# Shaping a nanobody against ribosome-binding factor A

The surface this nanobody covers on ribosome-binding factor A from Rikenellaceae is a stretch of β-sheet, together with a loop and parts of the neighbouring helices. It presents a mixture of aromatic, aliphatic, polar and charged side chains.

Target sequence: METTRQQKIAKQIQRDMAEIFQKEGAEIVRGVLVTVTAVRVSPDFSYAKIYVSVFPFEQNAAVMATLEQHNWFLRRALGQRIRNQLKTVPEIQFFLDDSLEYIEQIDRAMHREE

Starting nanobody: EVQLVESGGGLVQPGGSLRLSCAASGFTFSRSNMGWFRQAPGQEREFVALISSSGKFTDYSDSARGRFTISRDNAKNTVYLQMNSLKPEDTGVYFCAAGGKFSTRSERYYEYWGQGTQVTVSS

Here is the predicted structure of the unmutated complex.
């Protein structure tokens, strides 16, 4: 169960990562939309799991690989924004969230049978 | 040739525990993300847990979180799923999966699959 402080820091990281992707996303991922859908932090704040969705969906694998290649840069950018909240900058790991893609596939299948 | 062989399934009473093992061969285990999925009769296969290649990052389905623990032993090329506080709804065939290029709950990004091991939770 996440504490109130974990929830607050997770929301802060989510906002900061969204800003990083918006302002620096063209340098890392061109022509795609990367959305931070959730963040979960460890109880000791040593790591953060960052869930992202990608549009268009066929770019999922390529974008996720690019995020892993630039992990050190993205972590550094996060650190510049969050240093006043945490003693050390958490390690980060990106996770693909394809729930929106799945929902759209179900919606299309249902409407086709009308 | 890649092989994933699950073991440790069986019949257990509600509240009981089981430990699943998945022995891997034919690929570089230490570079592969690993996952556990399960399928109940008449249901789609669903995500249970994943562990990164280094073992540092894990993720769990909501139903597994707090009860199940995924781990790996890279020296033995084996991934484990410790299942505690088992419930009848945990009944199903449990599959080990390998080869994801990134951390994901989506089965379509796992290239290699085991044959599955049956877990039955029944009073």
């Amino acid at each position: 169960m996440e504490t109130t402080r974990q929830q607050k820091i997770a929301k802060q990281i989510q906002r900061d990562m969204a800003e990083i992707f918006q302002k620096e996303g063209a340098e890392i991922v061109r022509g795609v939309l990367v959305t931070v859908t959730a963040v979960r932090v460890s109880p000791d704040f040593s790591y953060a799991k960052i869930y992202v969705s990608v549009f268009p969906f066929e770019q999922n694998a390529a974008v996720m690989a690019t995020l892993e290649q630039h992990n050190w840069f993205l972590r550094r950018a996060l650190g510049q924004r969050i240093r006043n909240q945490l003693k050390t900058v958490p390690e980060i790991q990106f996770f693909l969230d394809d729930s929106l893609e799945y929902i759209e596939q179900i919606d299309r299948a249902m409407h086709r049978e009308e | 040739e890649v092989q994933l062989v699950e073991s440790g399934g069986g019949l257990v009473q509600p509240g009981g525990s089981l430990r699943l093992s998945c022995a891997a061969s034919g690929f570089t285990f230490s570079r592969s993300n690993m996952g556990w999925f399960r399928q109940a009769p008449g249901q789609e296969r669903e995500f249970v847990a994943l562990i990164s290649s280094s073992g540092k990052f894990t993720d769990y389905s909501d139903s597994a979180r707090g009860r199940f623990t995924i781990s790996r032993d890279n020296a033995k090329n084996t991934v484990y799923l410790q299942m505690n506080s088992l419930k009848p709804e945990d009944t199903g065939v449990y599959f080990c999966a390998a080869g994801g290029k990134f951390s994901t709950r989506s089965e379509r990004y796992y290239e290699y699959w085991g044959q599955g091991t049956q877990v039955t939770v029944s009073s």

Numbering runs sequentially along each chain and follows no antibody scheme. At the start, the binder's CDR2 loop lies over target Y47, K49 and Q93, while CDR3 reaches target A61, M64, L96 and D98. Each candidate edits the binder and is compared with the working design, the best sequence so far. All structures and binding effects here are model predictions, not experimental findings.

## 1. S103R

Binder S103, in CDR3, rests against target F95 and forms a backbone-to-backbone hydrogen bond with L96. In the S103R variant, the predicted interaction is weakened, so the starting sequence stays. No reliable binding geometry emerges; a long, charged side chain may be hard to accommodate here.

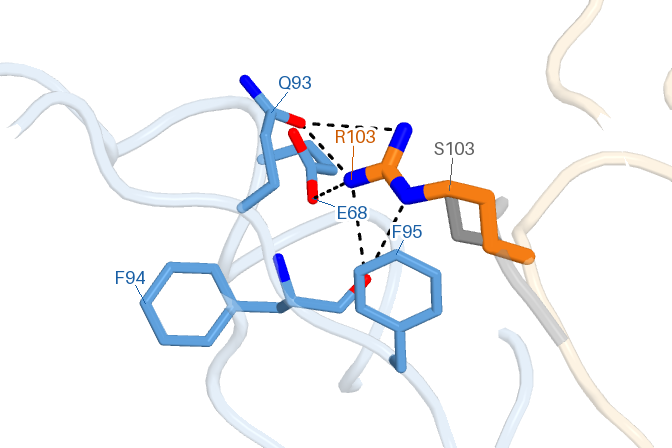
S103R near target E68, Q93, F94 and F95, with the old side chain gray, the new one orange and target residues blue. Only one of the repeated predictions is pictured each time, with dashes for its possible hydrogen bonds; a bond that most other predictions lack is treated as absent in the text.

## 2. F57S/S103N

Binder F57 lies against target Y47, I92 and Q93, while S103 meets target F95 and L96. According to the structural model, F57S/S103N increases binding, and it becomes the working design. N103 keeps the serine's contacts and adds a hydrogen bond to the target F94 backbone. That may help offset losses in CDR2, where S57 only grazes target Q93 and K56 loses its salt bridge to target E91.

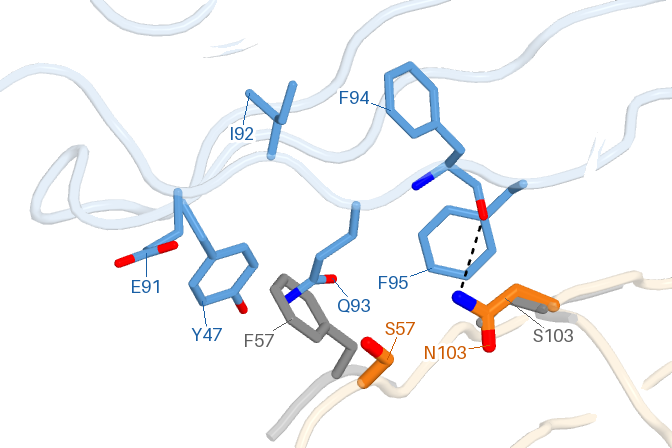
F57S/S103N with target Y47 and E91 through F95.

## 3. N103M

Binder N103 contacts target F94, F95 and L96. Our model suggests that N103M hinders recognition, so asparagine stays. Methionine lies against target Q93 and F95 and keeps the L96 bond, and binder S57 gains a hydrogen bond to target Y47. In this setting, these apparently fail to repay the lost F94 bond.

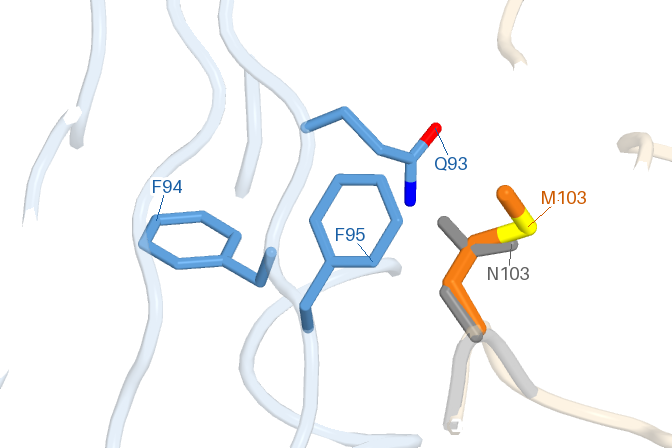
N103M beside target Q93, F94 and F95.

## 4. S57F

Binder S57 has only marginal contact with target Q93. The sequence containing S57F is predicted to bind more loosely and is set aside. Phenylalanine meets Q93, and binder K56 regains its bridge to target E91. The ring does not recover target Y47 or I92, however, which suggests a poor fit in this pose.

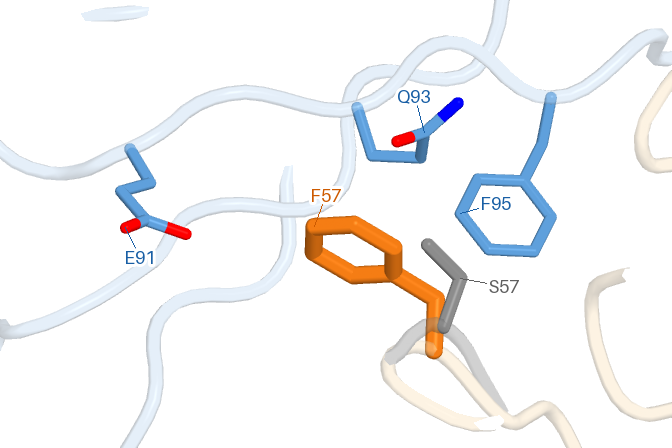
S57F beside target E91, Q93 and F95.

## 5. S57T

This edit adds a methyl group to the serine that grazes target Q93. In the S57T variant, the modelled interaction is weakened, and serine remains. Threonine contacts target Q93 and F95, and binder T104 gains a hydrogen bond to the target L96 backbone. These gains do not explain the result.

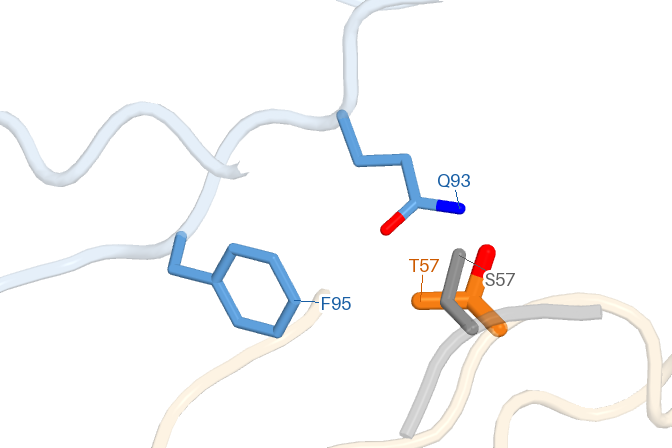
S57T beside target Q93 and F95.

## 6. R105E

Binder R105, in CDR3, only brushes target Y51 and L96. According to the structural model, R105E greatly decreases binding, so arginine is kept. The variant cannot be placed reliably. Repulsion from acidic target residues such as D98 and E101 is one possible cause, and a change in loop shape is another.

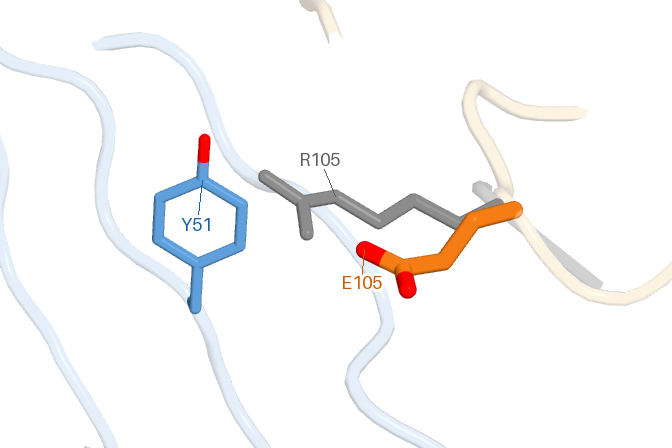
R105E laid onto the earlier design's pose, near target Y51.

## 7. S57F/T58Y/S106N

Binder S57 grazes target Q93, the T58 backbone hydrogen-bonds to target K49, and S106 hydrogen-bonds to target D98. Our model suggests that S57F/T58Y/S106N enhances recognition, and it becomes the working design.

The pose shifts, and F57 now nestles among target Y47, K49, E91, I92, Q93 and F95. Y58 and N106 preserve their predecessors' bonds. Binder K56 contacts target Y47 and bridges to E91, while binder N103 adds a hydrogen bond to target Q93. Since S57F alone is unfavorable, one or both companion edits probably help seat the ring.

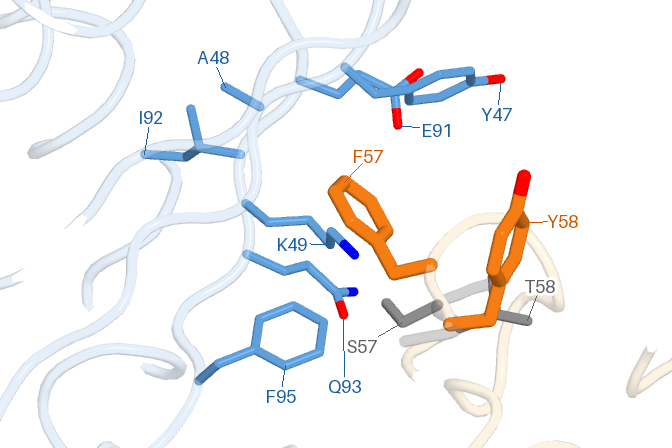
S57F/T58Y with target Y47 through K49, E91 through Q93, and F95.

## 8. F102L

Binder F102, in CDR3, sits against target A61 and M64 on a helix and L96 on a strand. The sequence containing F102L is predicted to bind far more loosely and is dropped. No dependable pose is found. Leucine is hydrophobic too, but probably lacks the size and flat shape this patch favors.

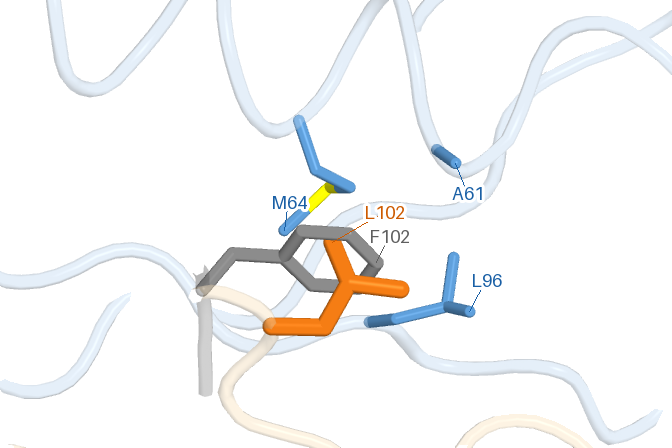
F102L beside target A61, M64 and L96.

## 9. K56R/N103L

Binder K56 contacts target Y47 and E91, while N103 makes hydrogen bonds to target Q93, F94 and L96. In the K56R/N103L variant, the computed interaction is greatly weakened, and neither edit is kept. R56 retains the salt bridge but leaves Y47. L103 lies against Q93 and F95, with only the L96 bond surviving, and binder F57 loses target K49, E91 and I92. These losses may account for the decline, but neither edit can be singled out.

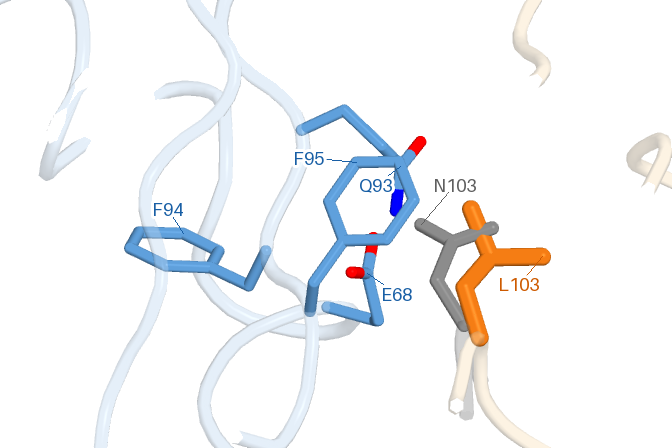
N103L near target E68, Q93, F94 and F95.

## 10. N103M

Binder N103 now bonds to target Q93 besides contacting F94, F95 and L96. According to the structural model, N103M increases binding, and it enters the working design. Methionine rests on Q93 and F95 and keeps the L96 backbone bond, while binder F57 gives up target F95. The same edit is unfavorable in candidate 3, so the shifted pose probably suits a flexible, nonpolar side chain better. An edit's value depends on the sequence around it.

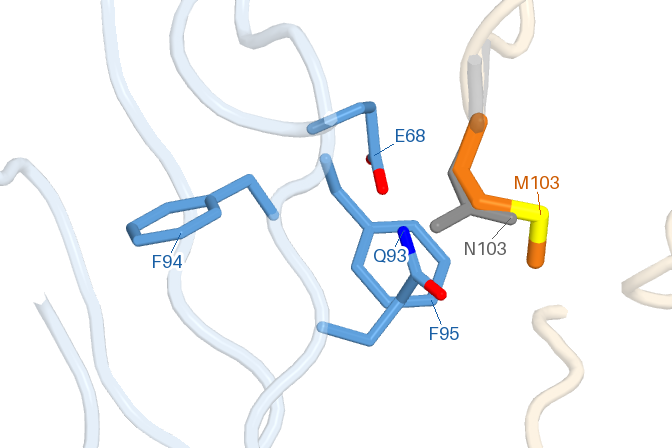
N103M near target E68, Q93, F94 and F95.

## 11. F57M/M103L

Binder F57 spans target Y47, K49 and E91 through Q93, and M103 covers target Q93 and F95. Our model suggests that F57M/M103L severely hinders recognition, so both original residues stay. With no trustworthy pose, the cause is uncertain, but hydrophobic character alone appears insufficient at this pair of positions.

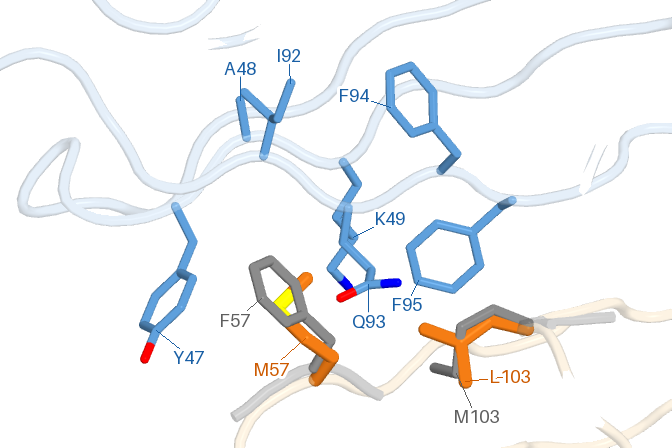
F57M/M103L with target Y47 through K49 and I92 through F95.

## 12. F102I

Binder F102 still touches target A61, M64 and L96. The sequence containing F102I is expected to bind more loosely and is not retained. Isoleucine keeps A61 and M64 but loses L96, suggesting that the larger ring better fills the space between helix and strand.

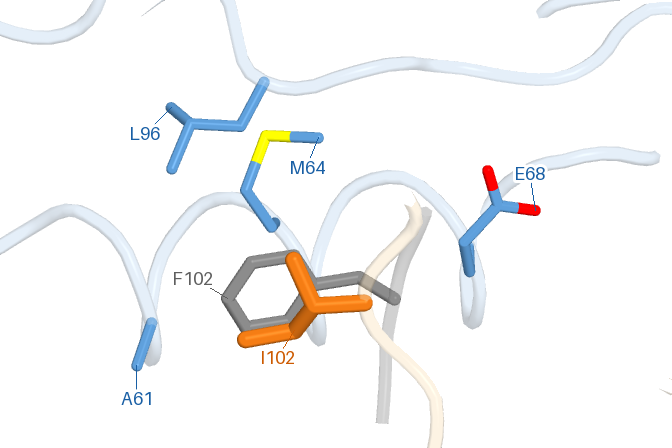
F102I near target A61, M64, E68 and L96.

## 13. Y58T/M103L/N106G

Binder Y58 bonds through its backbone to target K49, M103 covers target Q93 and F95, and N106 bonds to target D98. In this variant, the predicted interaction is weakened, and the working design stands.

T58 and L103 keep equivalent contacts, but glycine loses the D98 bond. Binder K56 leaves target Y47, and F57 leaves target K49 and E91. Binder L50 gains contact with target F95, while framework R65 meets the similarly charged target R40. Lost contacts and repulsion may both contribute.

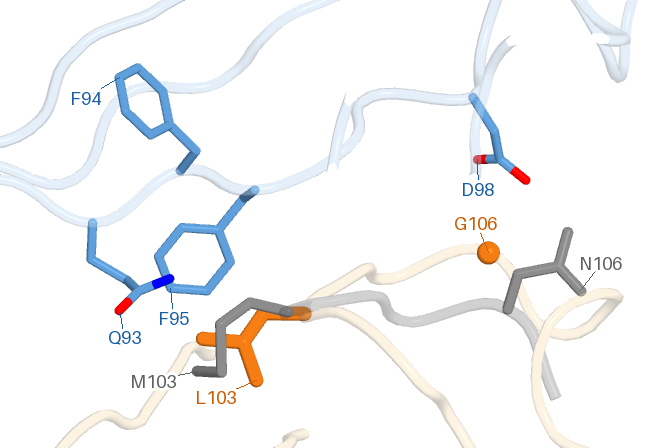
M103L/N106G with target Q93, F94, F95 and D98.

## 14. L50N/F102V

Binder L50, in CDR2, brushes target F95, while F102 occupies the patch of target A61, M64 and L96. According to the structural model, L50N/F102V sharply decreases binding, and the pair is discarded.

Both new residues keep the same partners. Elsewhere, binder D59 loses target Y51 and F95, F57 trades target K49 for F95, and Y109 gains contacts with target N60 and E101. Valine may underfill the patch, or polar N50 may unsettle CDR2; this candidate cannot separate the two.

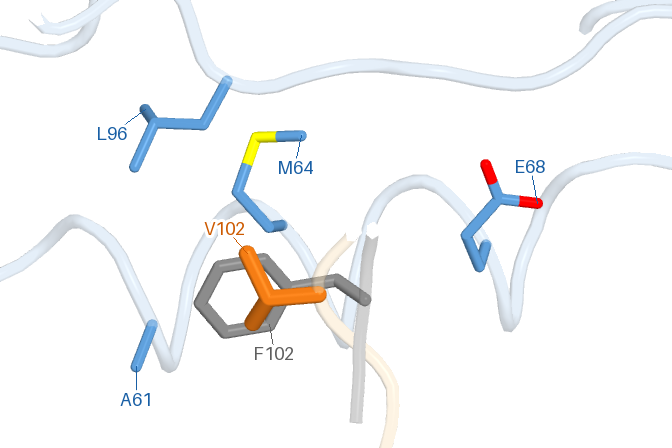
F102V near target A61, M64, E68 and L96.

## 15. L50G/F57W

Binder L50 skims target F95, and F57 lies across target Y47, K49 and E91 through Q93. Our model suggests that L50G/F57W strongly hinders recognition, so neither edit is carried forward. Tryptophan keeps the ring's partners and adds a hydrogen bond to Q93, but G50 makes no lasting contact, binder D59 loses its salt bridge to target K49, and binder R65 approaches target R40. The bulkier ring, the missing leucine or both may displace CDR2.

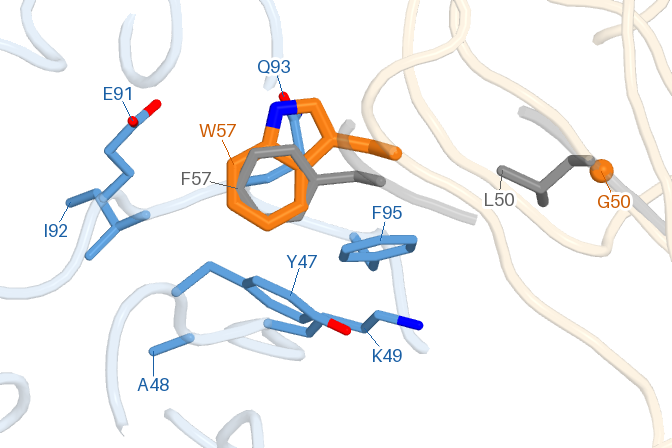
L50G/F57W with target Y47 through K49, E91 through Q93, and F95.

## 16. Y58V/K101H/N106H

Binder Y58 and N106 hydrogen-bond to target K49 and D98 respectively, and K101 grazes target E68. The sequence containing these edits is predicted to bind far more loosely and is set aside. V58 and H101 keep the earlier contacts, but H106 touches D98 without a hydrogen bond. As in candidate 13, binder K56 and F57 lose packing and R65 nears target R40. Both candidates replace Y58 and N106, hinting that one or both support the pose.

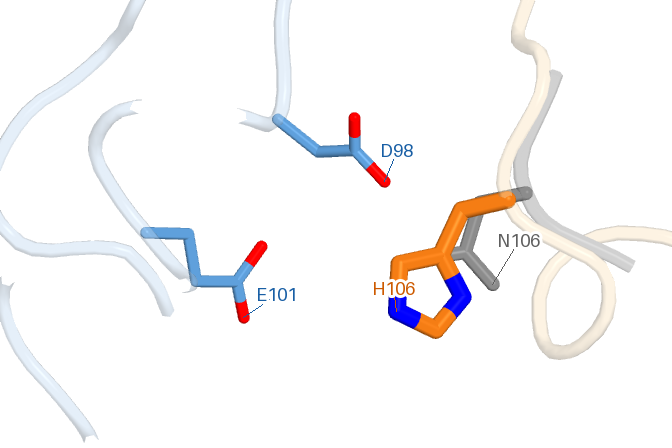
N106H beside target D98 and E101.

## 17. F57K/D59Y/N106M

Binder F57 covers the sheet around target Y47, D59 bridges to target K49 and contacts Y51 and F95, and N106 bonds to target D98. In this variant, the modelled interaction is greatly weakened, and the working design is unchanged. No reliable pose results. Removing the ring, the negative charge and the amide together plausibly costs too much, though their shares are unknown.

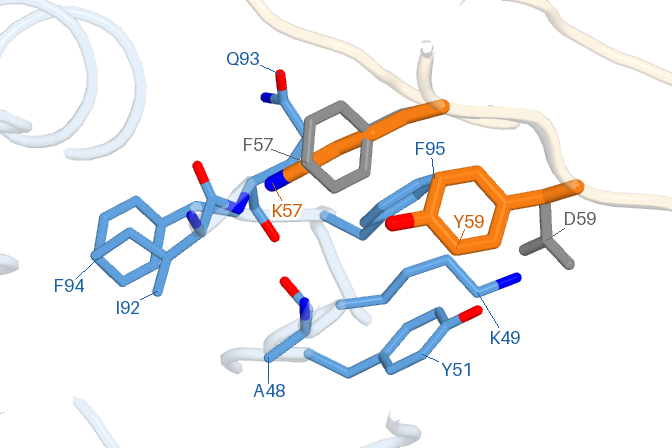
F57K/D59Y laid onto the earlier design's pose, near target Y47, K49, Y51, Q93 and F95.

## What the target wants from a binder

The best design is candidate 10, which differs from the start by T58Y/S103M/S106N. It is predicted to bind far better than the start, with a confidently modelled interface.

Final nanobody: EVQLVESGGGLVQPGGSLRLSCAASGFTFSRSNMGWFRQAPGQEREFVALISSSGKFYDYSDSARGRFTISRDNAKNTVYLQMNSLKPEDTGVYFCAAGGKFMTRNERYYEYWGQGTQVTVSS

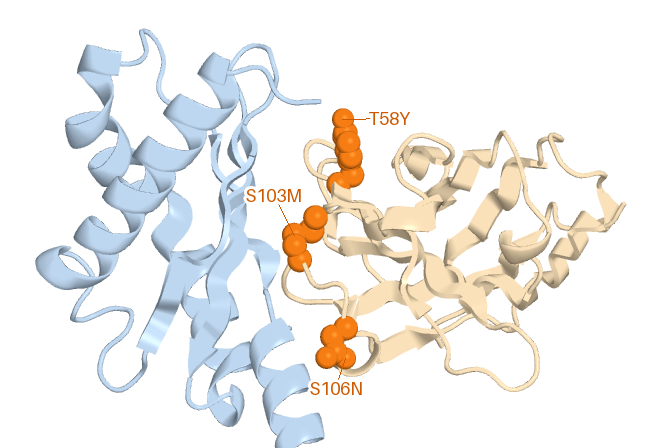
The final complex, with the target pale blue, the binder pale orange and side chains that differ from the start as orange spheres.

In CDR2, the predictions favor phenylalanine at 57 lying across the target sheet, flanked by complementary charges: K56 for target E91 and D59 for target K49. The ring is favored in the company of Y58, whose backbone bonds to target K49, and N106, whose separate contributions remain unresolved.

In CDR3, they favor aromatic F102 on target A61, M64 and L96, and a backbone bond from position 103 to target L96. Methionine suits 103 in the final pose, whereas asparagine does better before the shift. A small hydrogen-bonding residue at 106 serves target D98. R108 pairs with target E101 and Y109 meets target N60 and L96, though neither is varied.

The predictions disfavor smaller aliphatic residues at 102, arginine at 103 and charge reversal at 105. Combinations that replace L50 or put leucine at 103 also fare poorly. As R105 shows, light contact with the target does not make a residue safe to change.